# Side-chain choices for a minibinder against a Pseudoxanthomonas acetyltransferase

The site on this putative acetyltransferase from Pseudoxanthomonas mixes aromatic and other nonpolar side chains with numerous acidic ones, spread over strands, loops and helices. A binder has to cover the greasy surfaces while leaving the neighbouring charges either in water or suitably paired. Here the binder is a helical minibinder of 68 residues. All complexes are computed models, and the outcomes are predictions drawn from them rather than measurements.

Target sequence: MSTTTTAEFTLRPASFIADREALRAVRETVFVTEQHAPMDTEWDSMDPVAEHILAVNAHGAPIGTARLTPDGRFSRLAVLKPWRGKGVGQALLLAMIDKARSHGWSELILYAQVAAEGFYTRHGFVVEGEPFDDVGIQHQFMRLKLKG

Starting binder sequence: QPPLTEEEYRELLEILRKAMEAVYVRRRNKKEEERKPQEFKVGSHTLKMSLIEAAALIARHISARALQ

Predicted complex (target, then binder):
């Protein structure tokens, strides 16, 4: 019986076209079913030009995702509920920070629910500006400097 | 598509980031704002394109560099 190593997952690049069903399965479960976001707002015009990443379990089934858009923004971070608290979100974020550095970008930005602020500040993101309401939930702009 | 220098791509990214921030904060008419043509002045170039087209230009540049 495995103990501390049984929560195995791997990260892989995802194609918006070829992996559309996997991305949809994770995003719809988390954003639409769990968080009650409208279906038509979870996909946008940046998806075809964004870099996507999937977290998959030992059987290759999708358990998490995130994206990095060409405007320097990290978004659409989603981890299926059974996989939370196991480092999946951190792995997705760290992978996208590495991707942004490889592009030579000076910063990475995001809009986080205020409740998730602690997760991002532990990785060096700094809150900037005032919180704002988005669909009844408070959000904050956050930035990570990648140079220096 | 004019050839841009690396510095001009960095300028375009910064302009795009600020423009997308404004669109995101407003939350209304997001698709319309992302699709409407506008001007991006980078170096000596004036590019007439939408926010989506500017994002695609940057995305293609990133992909091309990754093959080097």
């Amino acid at each position: 019986m495995s103990t501390t190593t049984t929560a195995e997952f791997t990260l892989r690049p995802a194609s918006f076209i070829a992996d559309r069903e996997a991305l949809r399965a994770v995003r719809e479960t988390v954003f639409v079913t769990e968080q009650h976001a409208p279906m038509d707002t979870e996909w946008d015009s940046m998806d075809p030009v964004a870099e996507h990443i999937l977290a998959v379990n030992a059987h290759g089934a999708p358990i998490g995702t995130a994206r990095l858009t060409p405007d320097g923004r990290f978004s659409r971070l989603a981890v299926l509920k059974p996989w939370r608290g196991k480092g999946v979100g951190q792995a997705l974020l760290l992978a996208m920070i590495d991707k942004a550095r490889s592009h030579g970008w000076s910063e990475l930005i995001l809009y986080a629910q205020v409740a998730a602020e602690g997760f991002y500040t532990r990785h060096g993101f700094v809150v900037e500006g005032e919180p704002f309401d988005d669909v009844g939930i408070q959000h904050q702009f956050m930035r990570l400097k990648l140079k220096g | 598509q004019p050839p841009l220098t690396e510095e001009e791509y960095r300028e375009l990214l910064e302009i795009l980031r600020k423009a997308m921030e404004a669109v995101y904060v407003r939350r209304r008419n997001k698709k319309e704002e992302e699709r409407k043509p506008q001007e991006f002045k980078v170096g000596s170039h004036t590019l007439k394109m939408s926010l989506i087209e500017a994002a695609a230009l940057i995305a293609r540049h990133i992909s091309a560099r990754a093959l080097q």

Each variant is made from the incumbent, the best design so far, and compared with it. Swaps always refer to binder residues.

## 1. Y24W+I52T

Introduced into the starting design, Y24W+I52T produces a loss in predicted binding. Beforehand, Y24 in the binder's first helix lies against target Y111 and F132, while I52 in its third helix rests on target S45. The variant cannot be placed reliably on the target, so neither swap can be singled out. The starting design remains the incumbent.

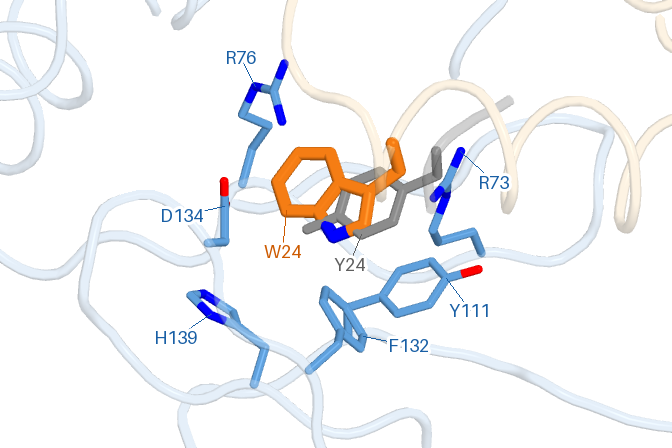
Y24W, with the old side chain in gray, the new one in orange and target residues, including Y111 and F132, in blue. Only one of the repeated predictions is pictured each time, with dashes for its possible hydrogen bonds; the text counts only contacts that most of the models share.

## 2. V25R

With V25R, the binder is predicted to grip the target better. Valine at this helix 1 position has no lasting partner, whereas arginine reaches target F141. Its greater length probably lets it lie against a ring that valine cannot reach. V25R is carried forward.

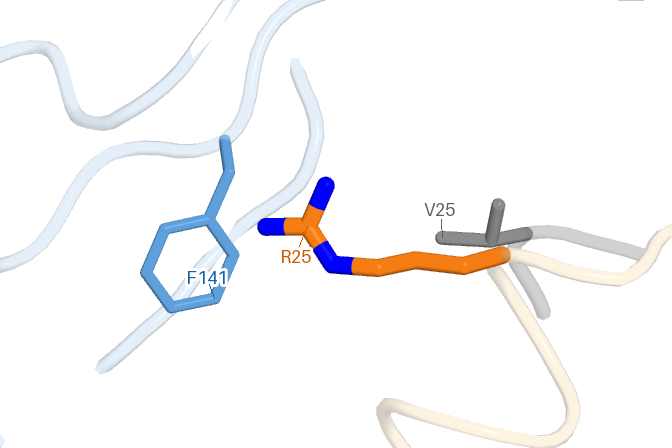
V25R beside target F141.

## 3. K30R+S63R

Following K30R+S63R, the binder is expected to bind more strongly. In the incumbent, K30 in helix 2 has no persistent contact; arginine there forms a salt bridge with target D134, while binder R27 gives up its own bridge to that residue. Position 63 in helix 3 has no regular partner before or after. The new pairing is a plausible cause, although neither swap is tested alone. Both are kept.

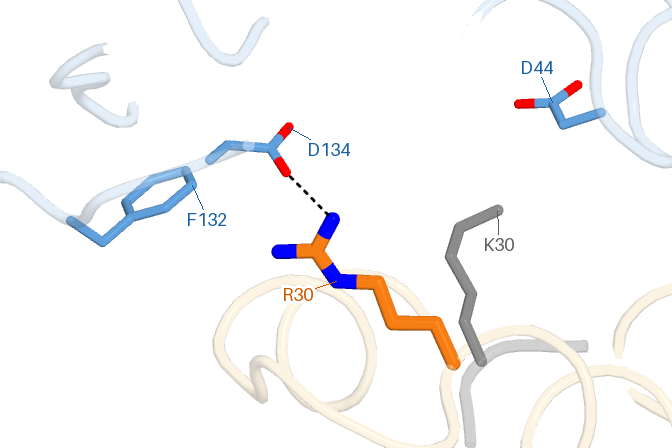
K30R with target D44, F132 and D134.

## 4. I58L

In silico, the I58L variant's affinity is on par with the incumbent's. Isoleucine in helix 3 sits against target P70, which leucine only grazes, and binder R27 gains a salt bridge to target D133. These changes may offset each other, or both may matter little. I58 stays.

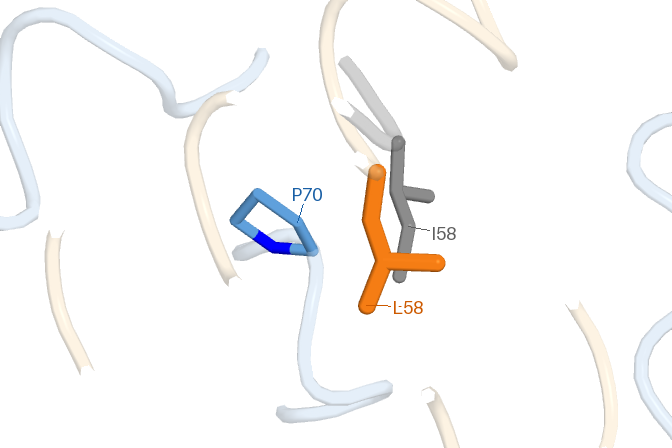
I58L next to target P70.

## 5. Y24R

Y24R in the binder weakens predicted binding. The incumbent's tyrosine lies against target R73 and Y111 and hydrogen-bonds to R73. Arginine still meets Y111, but loses the hydrogen bond and brings a positive charge close to R73. Binder E21 also leaves target F141. A neutral ring seems better suited to the space beside a target arginine, and Y24 is retained.

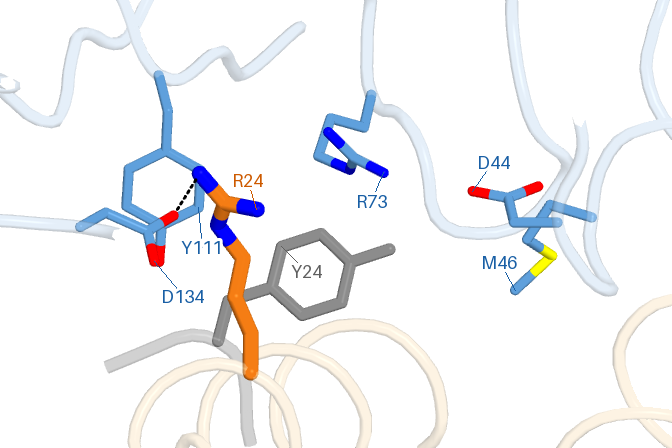
Y24R among target residues including R73, Y111 and D134.

## 6. L13D+E34R

L13D+E34R greatly weakens predicted affinity for the target. Binder L13 in helix 1 covers target D71 and W105, and E34 in helix 2 lightly brushes target S45. The variant has no dependable pose. Aspartate could be repelled by D71 and would offer W105 less nonpolar surface, but the charge reversal at position 34 may also contribute. Neither swap is kept.

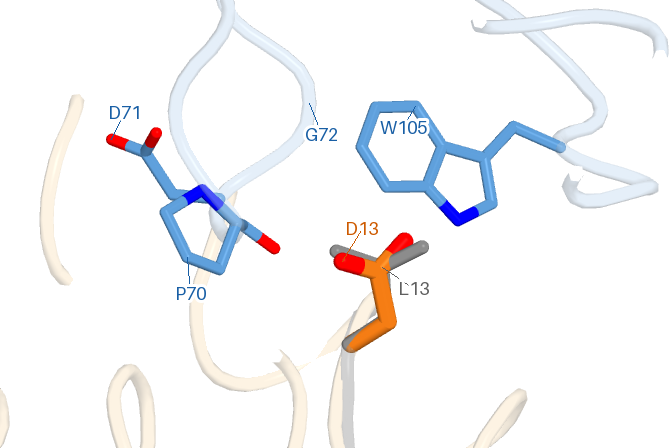
L13D, laid onto the earlier design's pose, with target P70, D71, G72 and W105.

## 7. R25W+I52N

Introduced into the incumbent, R25W+I52N produces a large loss in modelled binding. The pair removes the arginine that meets target F141 and the isoleucine that rests on target S45 and M46, and no trustworthy complex results. A bulky ring at 25 or a polar amide beside the target's methionine could each be responsible. The incumbent stands.

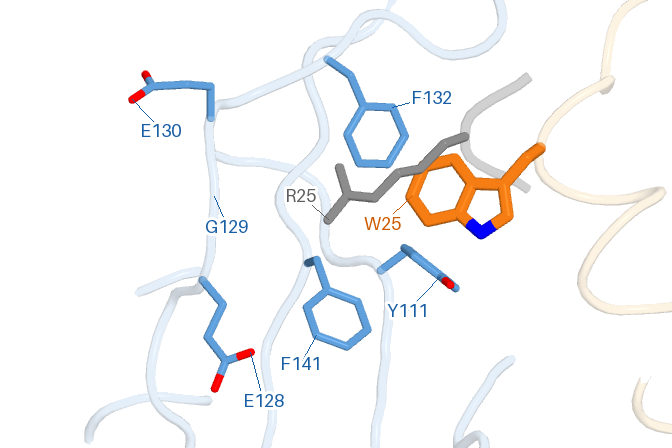
R25W near target Y111, E130, F132 and F141.

## 8. P37M+I62R

With P37M+I62R, the binder is predicted to grip the target far worse. Binder position 37 lies in a loop and makes no sustained contact in either form. In helix 3, R62 still touches target H103 and W105 as isoleucine does, but binder A59 loses target V49. A long, charged side chain may displace this helix, or removing proline may loosen the loop. Both swaps are dropped.

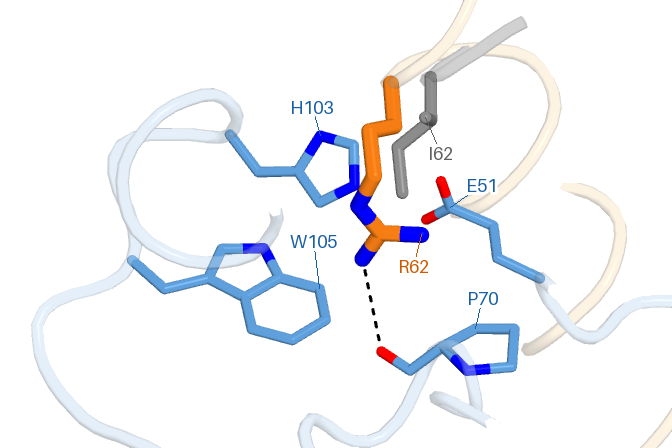
I62R with target E51, P70, H103 and W105.

## 9. I62T

Following I62T, the binder is expected to bind more weakly. Threonine keeps the contact with target H103 but no longer reaches target W105. It is branched like isoleucine, yet smaller and more polar, which suggests that this aromatic patch prefers more hydrocarbon. I62 stays.

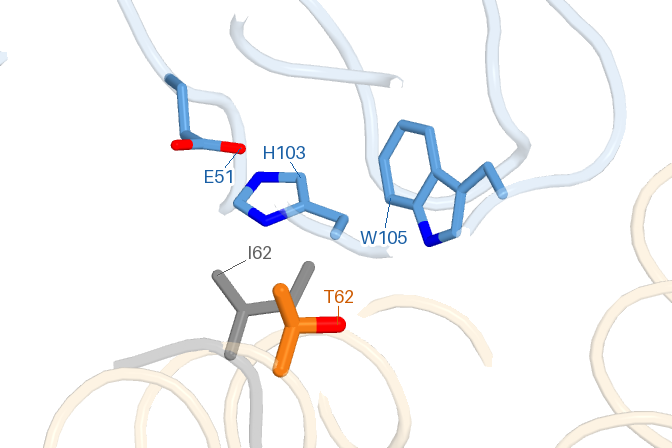
I62T beside target E51, H103 and W105.

## 10. L16H

The L16H variant's computed affinity declines relative to the incumbent's. Both side chains lie against target D71 from helix 1, so the visible differences are elsewhere. Binder L13 loses target D71, binder R17 loses target I109, and the bridge from binder R30 to target D134 breaks. Like charges also draw together: binder E21 with target E107 and E128, and binder R25 with target R143. Histidine may shift how the whole helix sits. L16 is retained.

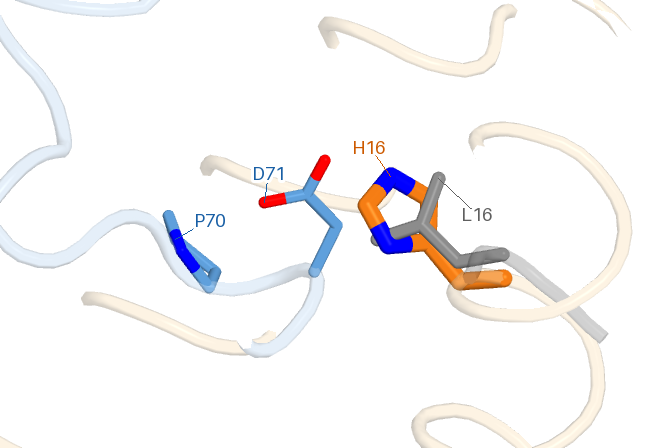
L16H next to target P70 and D71.

## 11. M20H+R25Y

M20H+R25Y in the binder sharply weakens predicted binding. In the incumbent's first helix, M20 spans target M46 and D71, and R25 meets target F141. The variant's placement is too uncertain to give new contacts. Both swaps trade a flexible chain for a ring that may fit less readily, but their effects cannot be separated. Neither is adopted.

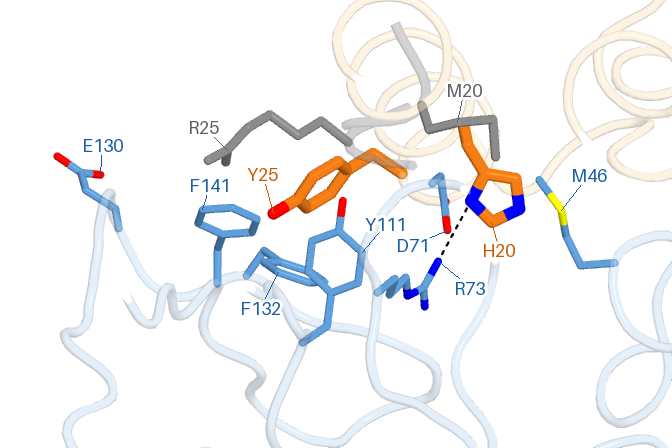
M20H+R25Y with target residues including M46, D71, F132 and F141.

## 12. I52P

I52P greatly reduces modelled affinity for the target. Proline keeps isoleucine's contacts with target S45 and M46, but binder A59 comes away from target V49. A new hydrogen bond from binder K31 to the backbone of target D40 does not make up the difference. Proline restricts the backbone and lacks an amide hydrogen, so it may alter the shape or angle of helix 3. I52 stays.

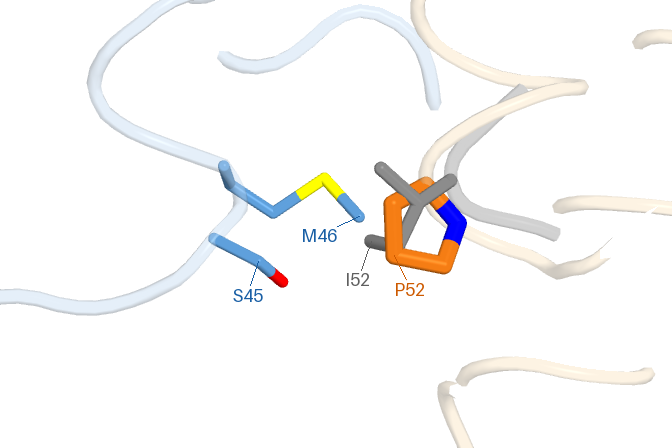
I52P beside target S45 and M46.

## 13. R10K+M20V

Introduced into the incumbent, R10K+M20V produces a loss in predicted binding. Binder position 10 in helix 1 has no consistent partner with either residue. V20 still touches target D71 but falls short of target M46, while binder A59 gains contact with target P70. Losing the contact between the methionines is the likelier cause, though M20V is not tested alone. The incumbent is unchanged.

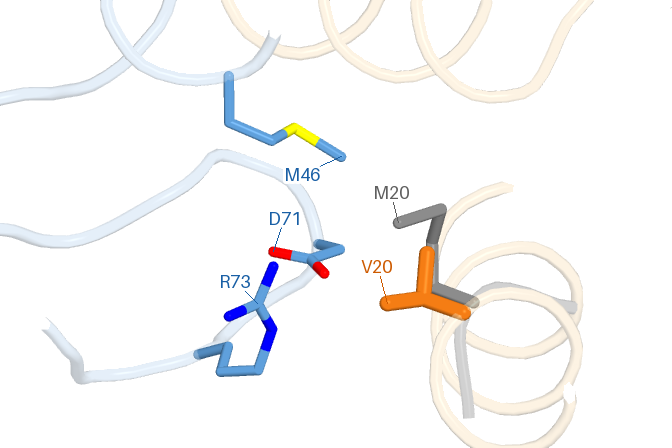
M20V with target M46, D71 and R73.

## 14. A59W

With A59W, the binder is predicted to grip the target far worse. The alanine in helix 3 sits against target V49, and with tryptophan no reliable bound arrangement emerges. Where a methyl group already reaches the target, there is probably no room for an indole ring. A59 is retained.

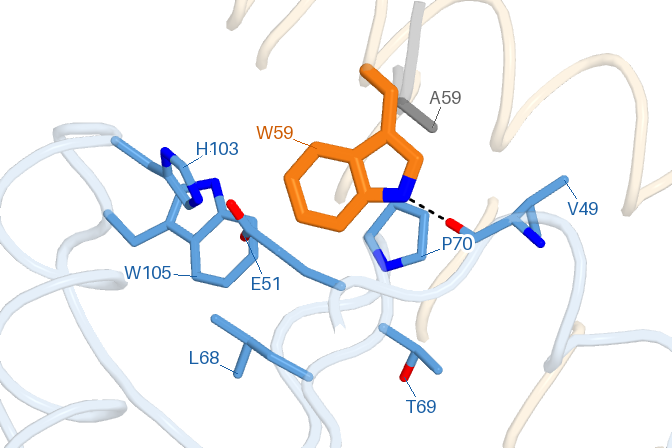
A59W among target residues including V49, P70, H103 and W105.

## 15. L13Q

Following L13Q, the binder is expected to bind more strongly. Glutamine preserves leucine's contacts with target D71 and W105 and adds a hydrogen bond to the backbone of target P70. Binder R27 also gains a salt bridge with target D133. The neutral amide probably suits this spot because it can donate a hydrogen bond without placing a negative charge beside D71, as the aspartate of variant 6 would. L13Q is carried forward.

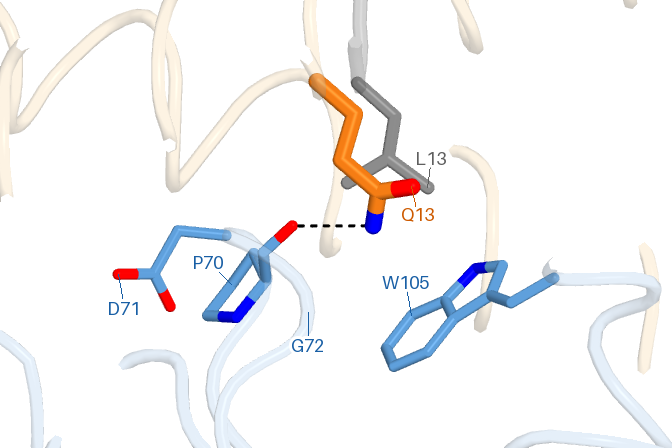
L13Q with target P70, D71, G72 and W105.

## 16. R25K

In silico, the R25K variant's affinity roughly matches the incumbent's. Arginine in this incumbent leans on target F132, whereas lysine leans on target F141. Either long, positive side chain appears able to find an aromatic partner here. R25 stays.

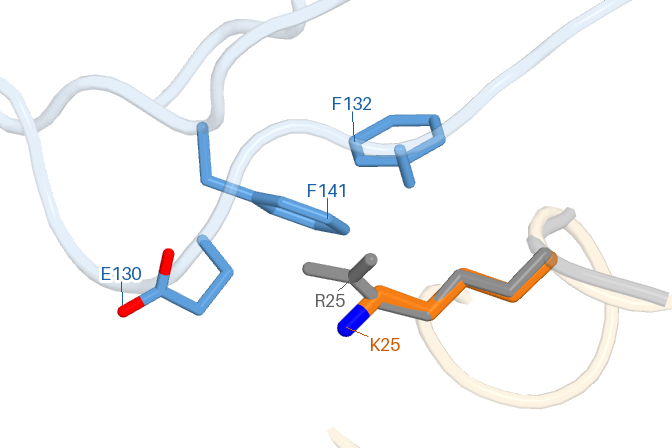
R25K near target E130, F132 and F141.

## 17. E34G

E34G in the binder greatly weakens predicted binding. Glutamate hydrogen-bonds to target S45, and glycine holds no contact in its place. The loss comes even though binder R25 gains target F141 and binder R27 hydrogen-bonds to the backbone of target D133. Besides removing the bond to S45, glycine may destabilise helix 2. E34 is retained.

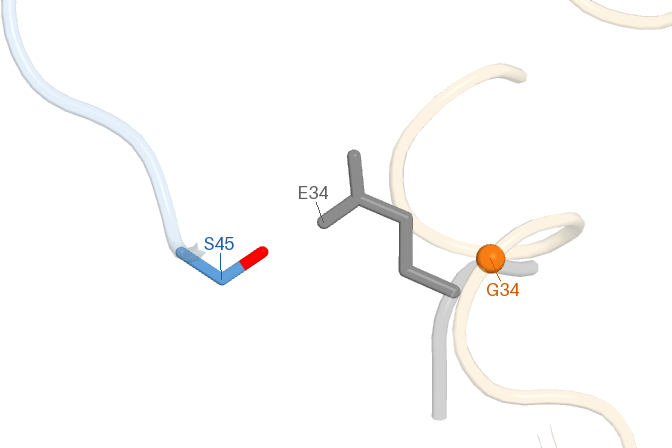
E34G beside target S45.

## 18. L16F+Y24Q

L16F+Y24Q weakens computed affinity for the target. F16 touches target P70 as well as leucine's partner D71, but Q24 only skims target R73 and Y111, where tyrosine rests against Y111. Binder R17 gains target D71, while binder Q13, E21 and A55 lose their packing against target D71, F141 and P70, respectively. Crowding at 16 and the missing ring at 24 are both plausible causes. Neither swap is kept.

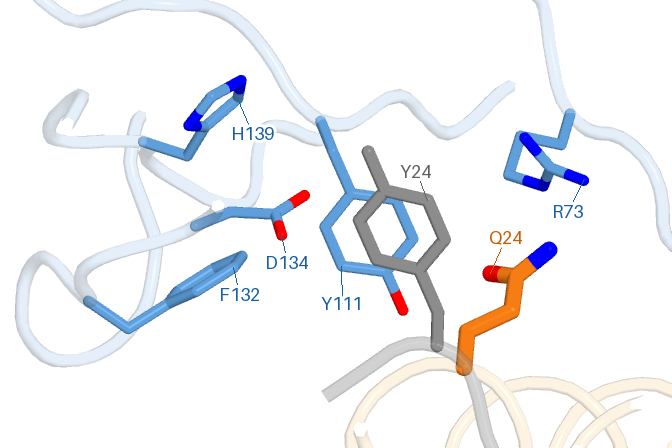
Y24Q among target residues including R73, Y111 and F132.

## The best design and what the target favors

The best design of the series carries L13Q+V25R+K30R+S63R. It is predicted to bind far better than the start, and its interface is modelled with confidence.

Final binder sequence: QPPLTEEEYRELQEILRKAMEAVYRRRRNRKEEERKPQEFKVGSHTLKMSLIEAAALIARHIRARALQ

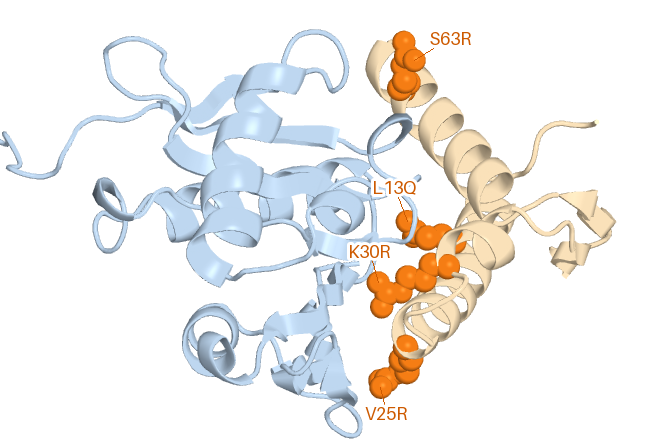
The whole final complex, with the target in pale blue, the binder in pale orange and side chains that differ from the start as orange spheres.

Along the binder's first helix, the predictions favor glutamine at 13, able both to cover target W105 and to bond to the backbone of target P70. They prefer leucine to histidine at 16, tyrosine at 24 against target Y111, and a long arginine or lysine at 25 to reach target F132 or F141. Methionine at 20, against target M46, also appears useful, though that evidence comes only from paired swaps.

Polar contacts complement this packing. The favored design pairs binder R17, R27 and R30 with target E107, D133 and D134, respectively, although none of these bridges is tested alone. At binder position 34, glutamate bonded to target S45 is strongly preferred to glycine.

In helix 3, the predictions favor nonpolar side chains of fitting size: isoleucine at 52 by target S45, isoleucine or leucine at 58 by target P70, alanine at 59 against target V49, and isoleucine at 62 by target H103. They disfavor arginine at 24, proline at 52, a bulky ring at 59 and a smaller, polar side chain at 62.